# A nanobody against a NIPSNAP domain-containing protein

This site on a NIPSNAP domain-containing protein poses a mixed chemical problem. Nonpolar helix residues lie beside exposed backbone and charged side chains, and a binder must compensate for the water it displaces from any polar group it covers.

Target sequence: MLVEQRTYWLKPGSVSTFLSLYEAEGLAIQAGALGRLLGYYFSETGDLNRVIQLWGFDSFEDRTRRKAILSGNPQWKSFVGRAGSMIERQSTELLTPAPFSPVS

Starting nanobody (VHH): EVQLLESGGGEVQPGGSLRLSCAASGFTLSSNVISWYRQAPGKQREWVSTILKSGSTLLAESVKGRFTISRDNAKNTLYLQMSSLRAEDTAVYYCAKSRGSGILIFPSDMDYWGQGTLVTVKP

Numbering runs sequentially along each chain, without an antibody scheme. Every structure and every effect on binding described here comes from computation, with nothing measured in the laboratory.

At the start, the binder's CDR3 loop meets target L27, G35, R36, L37 and R66, while CDR2 and the framework rest against target L27, A28 and G32. Each round tests one replacement against the current lead, the highest-ranked design so far.

## CDR3 along the target strand

Round 1 makes D109S in the binder, replacing an aspartate that lies against target R36 and forms a salt bridge with it. The variant ranks far lower than the start, and the model cannot place it reliably. Serine is short and neutral, so the lost charge pairing is a likely cause.

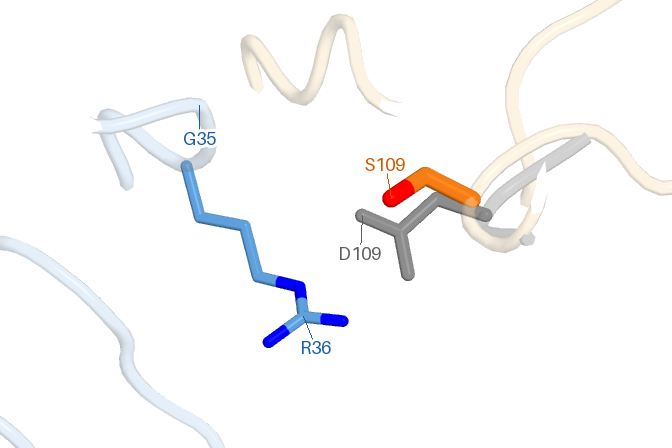
D109S is overlaid on the earlier design's pose near target G35 and R36, with the old side chain gray, the new one orange and target residues blue. In every panel, a dashed line is a polar contact in that particular model; a bond that most other predictions lack is treated as absent in the text.

Round 2 tests I103M. Binder I103 touches target L27 and L37 and shares a backbone hydrogen bond with L37. Predicted binding is reduced. Methionine keeps all these contacts, so they do not explain the result, though its greater flexibility may carry a cost.

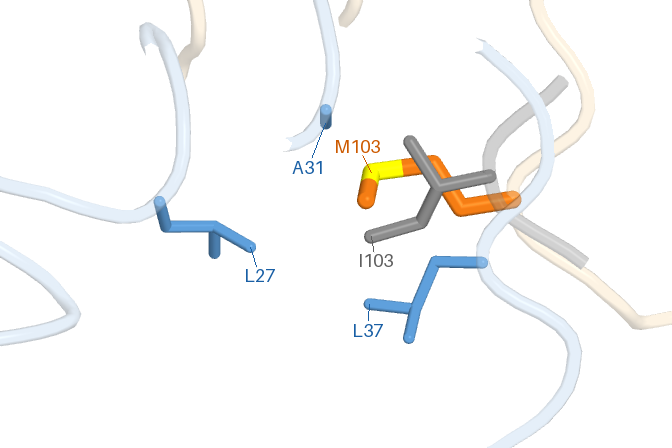
I103M is shown with target L27, A31 and L37.

In round 3, L104V shortens a binder leucine that rests on target R36. Predicted affinity falls sharply, and no dependable binding geometry emerges. Valine has less reach and branches closer to the backbone, and either could unsettle the loop.

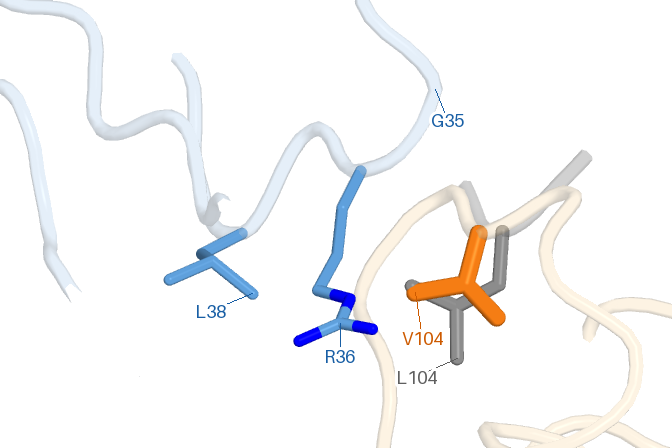
L104V appears beside target G35, R36 and L38.

Round 4 brings G102F to a CDR3 glycine that only grazes target L37. The variant ranks higher and becomes the current lead. The new ring lies against target L38 and V103, probably burying nonpolar surface that glycine cannot reach.

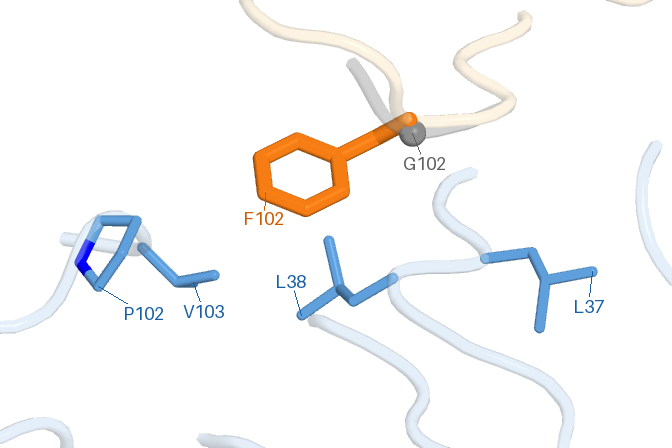
G102F is shown with target L37, L38, P102 and V103.

Round 5 tries I105N. In the current lead, I105 covers target A31, G32 and G35, and its backbone hydrogen-bonds to that of G35. By the model, the variant is far less likely to bind, and its placement is uncertain. These small target residues probably suit a nonpolar cover better than an amide that needs hydrogen-bond partners.

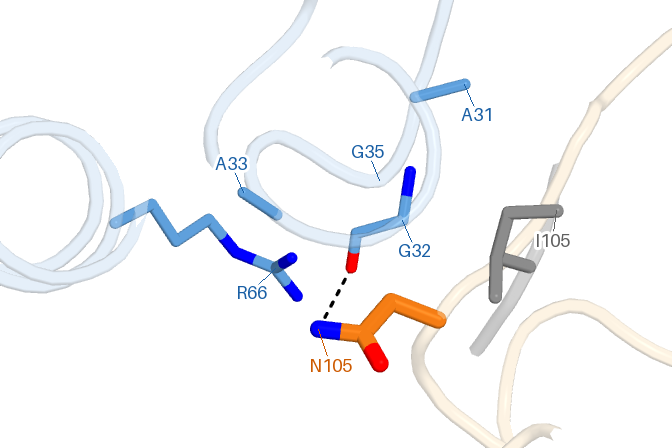
I105N is drawn with target A31, G32, A33, G35 and R66.

Round 6, I103G, removes the side chain from the binder residue that touches target L37 and pairs with its backbone. The design comes out far behind in the prediction, with no trustworthy arrangement of the complex. Glycine can make the same hydrogen bond in principle, so lost packing and a looser loop are the likelier causes.

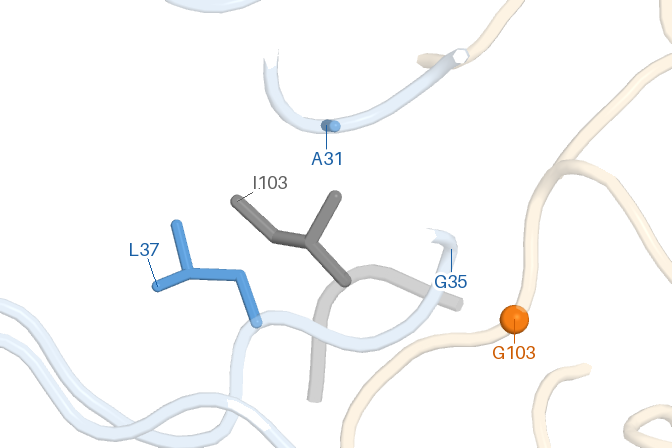
I103G is overlaid on the earlier design's pose near target A31, G35 and L37.

Round 7 tests I105Q at the binder isoleucine that covers target A31, G32 and G35. Predicted binding is greatly reduced, and the model settles on no clear placement. Glutamine is longer than asparagine yet fares similarly, which suggests that polarity matters more here than reach.

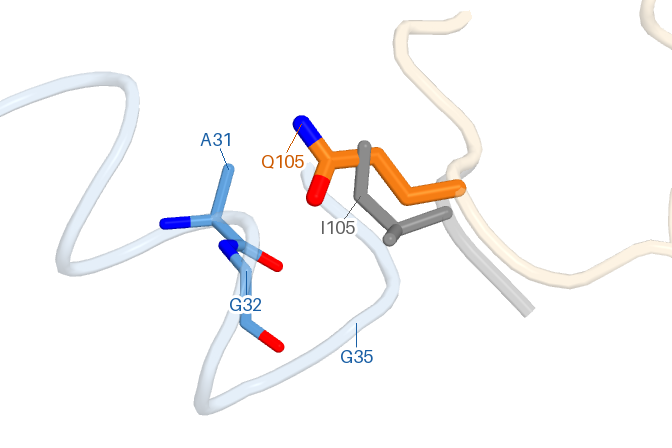
I105Q appears with target A31, G32 and G35.

## CDR3 around the target arginines

Round 8 makes F106A, where the binder's ring lies against target G35, R36 and R66. The variant ranks lower. Alanine only brushes G35, although binder W47 gains contact with target G32. A methyl group is probably too small to engage the arginines, whose long side chains can pack well with an aromatic ring.

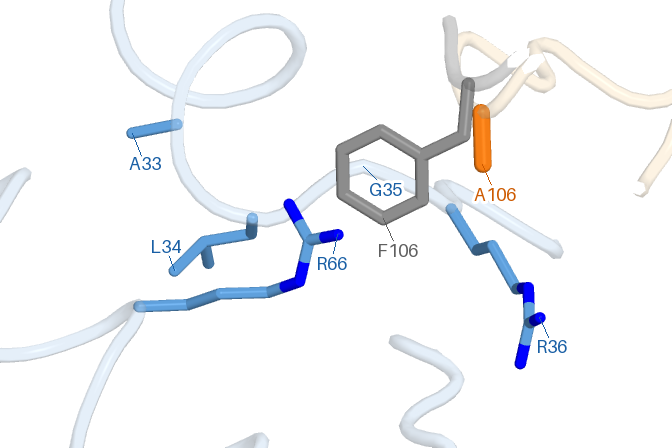
F106A is shown with target A33, L34, G35, R36 and R66.

In round 9, L104I exchanges the binder leucine on target R36 for its isomer. Predicted affinity falls steeply. Isoleucine still touches R36, and binder S54 gains a hydrogen bond to target E23, but binder I105 loses contact with target A31. Isoleucine and valine both branch at the beta carbon, next to the backbone, and that shape may distort this stretch of CDR3.

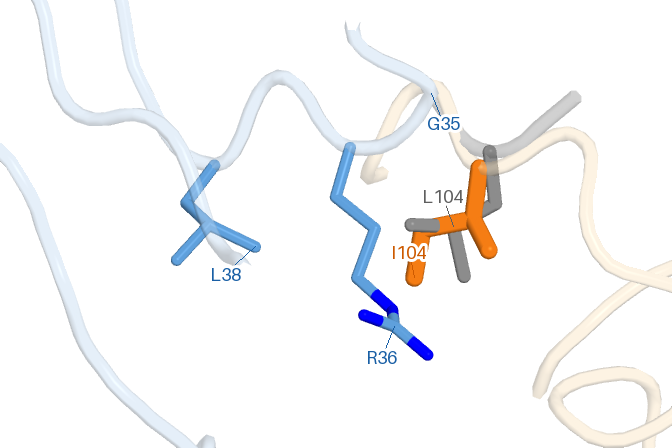
L104I is drawn beside target G35, R36 and L38.

Round 10 tests F106R, replacing the binder ring that rests on target G35, R36 and R66. The variant comes out ahead in the prediction, so the current lead now carries G102F/F106R. Arginine keeps that packing, hydrogen-bonds to the backbone of target L34 and G56, and forms salt bridges with target D58 and D62. Binder W47 also picks up target G32.

The new positive charge sits close to target R36 and R66, but the acidic and backbone partners apparently outweigh the repulsion. A charge is best judged by everything its tip can reach.

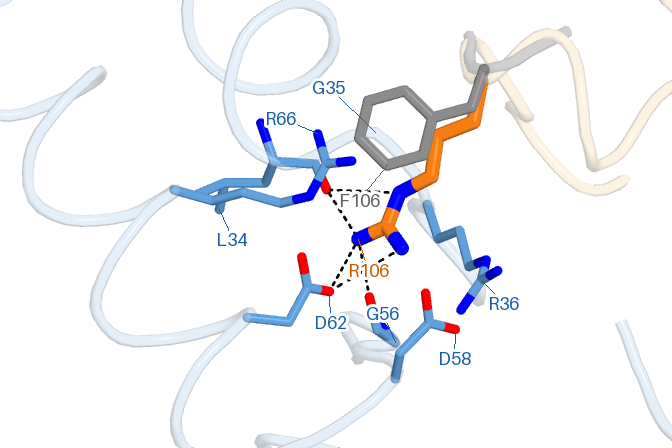
F106R is shown among target L34, G35, R36, G56, D58, D62 and R66.

## The edge of CDR2

Round 11 makes L59Y at a CDR2 residue in marginal contact with target A28. Predicted binding is reduced. Tyrosine touches A28 just as lightly, and the contacts offer no explanation for the decline.

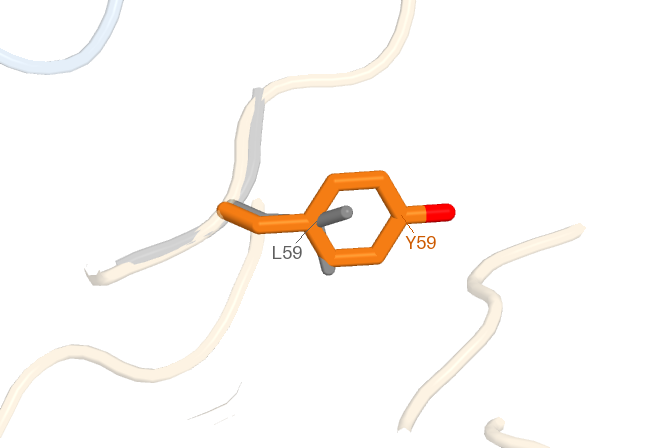
L59Y is shown with no target residue close enough to draw.

## The middle of CDR3

Round 12 tries L104N at the binder leucine lying on target R36. The design ranks lower. Asparagine only skims target G35 and R36, binder D109 stops packing against R36, and framework E61 loses a hydrogen bond to target N73.

The penalty is milder than for valine or isoleucine, although the current lead has changed since those rounds. Asparagine branches at the same carbon as leucine, so it may preserve the loop's shape better while still giving up nonpolar contact.

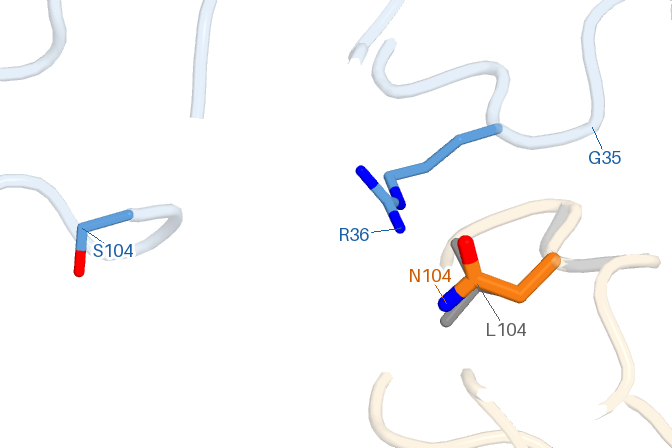
L104N appears with target G35, R36 and S104.

In round 13, I103A trims the binder side chain that meets target L37 alongside their backbone hydrogen bond. The model makes this variant far less likely to bind. Both interactions with L37 persist, while binder R99 comes near the like charge of target R36. Together with methionine and glycine, alanine suggests that isoleucine's particular bulk and shape help seat the loop.

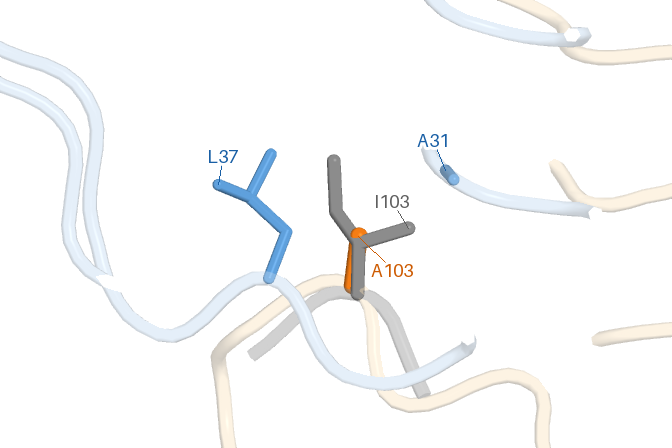
I103A is drawn with target A31 and L37.

Round 14, R106D, reverses a charge. Binder R106 pairs with target D58 and D62, bonds to the backbone of L34 and G56, and lies against G35, R36 and R66. Predicted affinity falls. Aspartate forms a salt bridge with target R66, and binder R99 again approaches target R36. The new pairing seems a poor exchange for arginine's broader network.

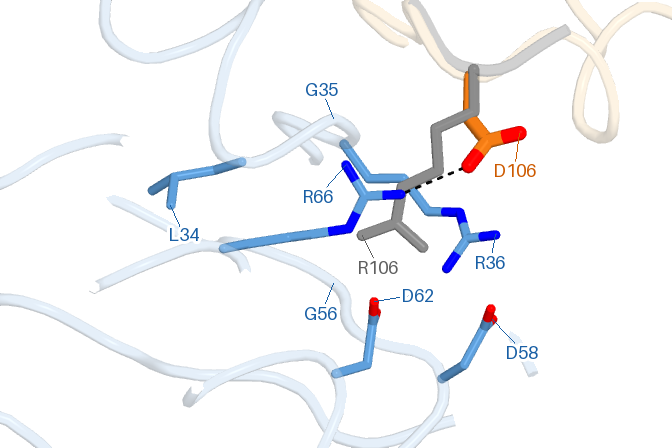
R106D is shown among target L34, G35, R36, G56, D58, D62 and R66.

## CDR2 and the target helix

Round 15 makes L58V in the binder, where leucine sits against target L27 and A28. The variant ranks far lower. Valine retains only A28, although binder I103 gains contact with L27. In the framework, W47 loses target G32, and E61 loses target N73 and Q75. Leucine's reach may help position this whole face of the nanobody.

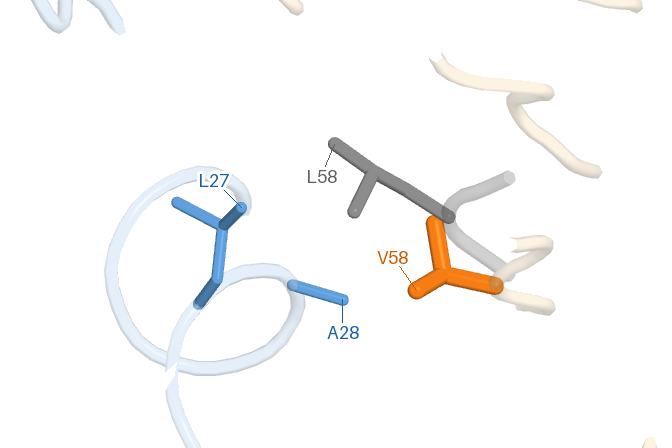
L58V appears beside target L27 and A28.

Round 16 tests L52F at a CDR2 position with no consistent target contact. It comes out behind in the prediction. Phenylalanine finds no lasting contact either. Binder K64 gains a hydrogen bond to the backbone of target A24, but binder W47, S56 and E61 lose their respective interactions with target G32, E23 and N73. The larger ring may act indirectly by shifting its neighbors.

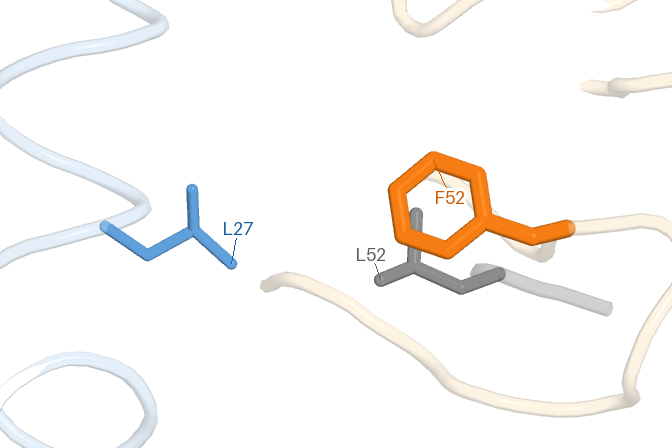
L52F is shown with target L27.

Round 17 tests T57A, also at a CDR2 position without a persistent target contact. Predicted binding is improved, and the replacement joins the current lead. Alanine makes no regular contact either, so the gain is unexplained, though an effect on loop conformation is possible.

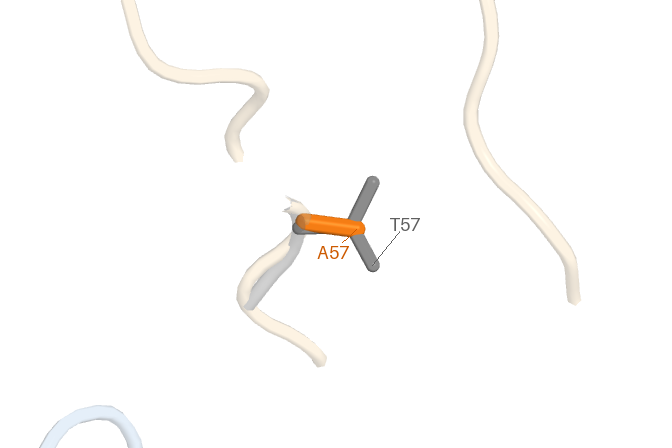
T57A is shown with no target residue near enough to draw.

## The whole interface

The highest-ranked design in the series carries T57A/G102F/F106R. It comes out far ahead of the start in the prediction, and its interface is modelled with confidence.

Final nanobody: EVQLLESGGGEVQPGGSLRLSCAASGFTLSSNVISWYRQAPGKQREWVSTILKSGSALLAESVKGRFTISRDNAKNTLYLQMSSLRAEDTAVYYCAKSRGSFILIRPSDMDYWGQGTLVTVKP

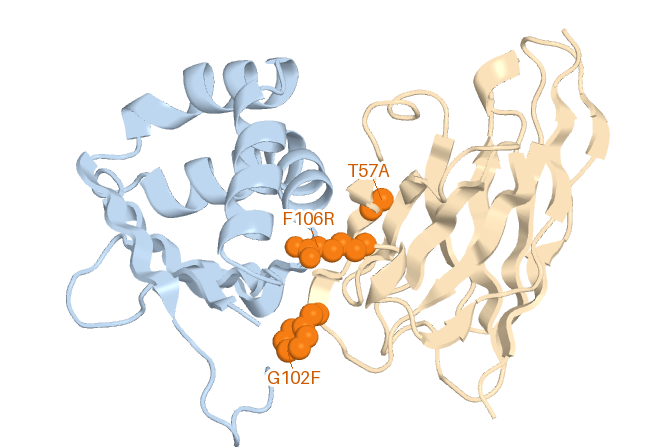
The final complex shows the target in pale blue and the binder in pale orange, with the side chains changed by T57A/G102F/F106R as orange spheres.

The predictions favor a CDR3 that pairs its backbone with target L37 and G35 through binder positions 103 and 105, with isoleucine at both. Beside them, they favor phenylalanine at 102 to cover target L38 and V103, and leucine at 104 and aspartate at 109 to engage target R36. At binder 106, arginine does best among the residues tried, reaching both backbone groups and the target's acidic D58 and D62.

On the helical side, the predictions favor leucine at binder 58 against target L27 and A28, with alanine next to it at 57. Binder W47, S56 and E61 add contacts, though none is tested directly.

The replacements to avoid, by the model, are smaller or more flexible residues at binder 103, beta-branched residues or asparagine at 104, polar amides at 105, short side chains at 106 or 58, and loss of the acid at 109. Aromatic residues at binder 52 and 59 also rank lower, so added bulk appears to help only where it has target surface to cover.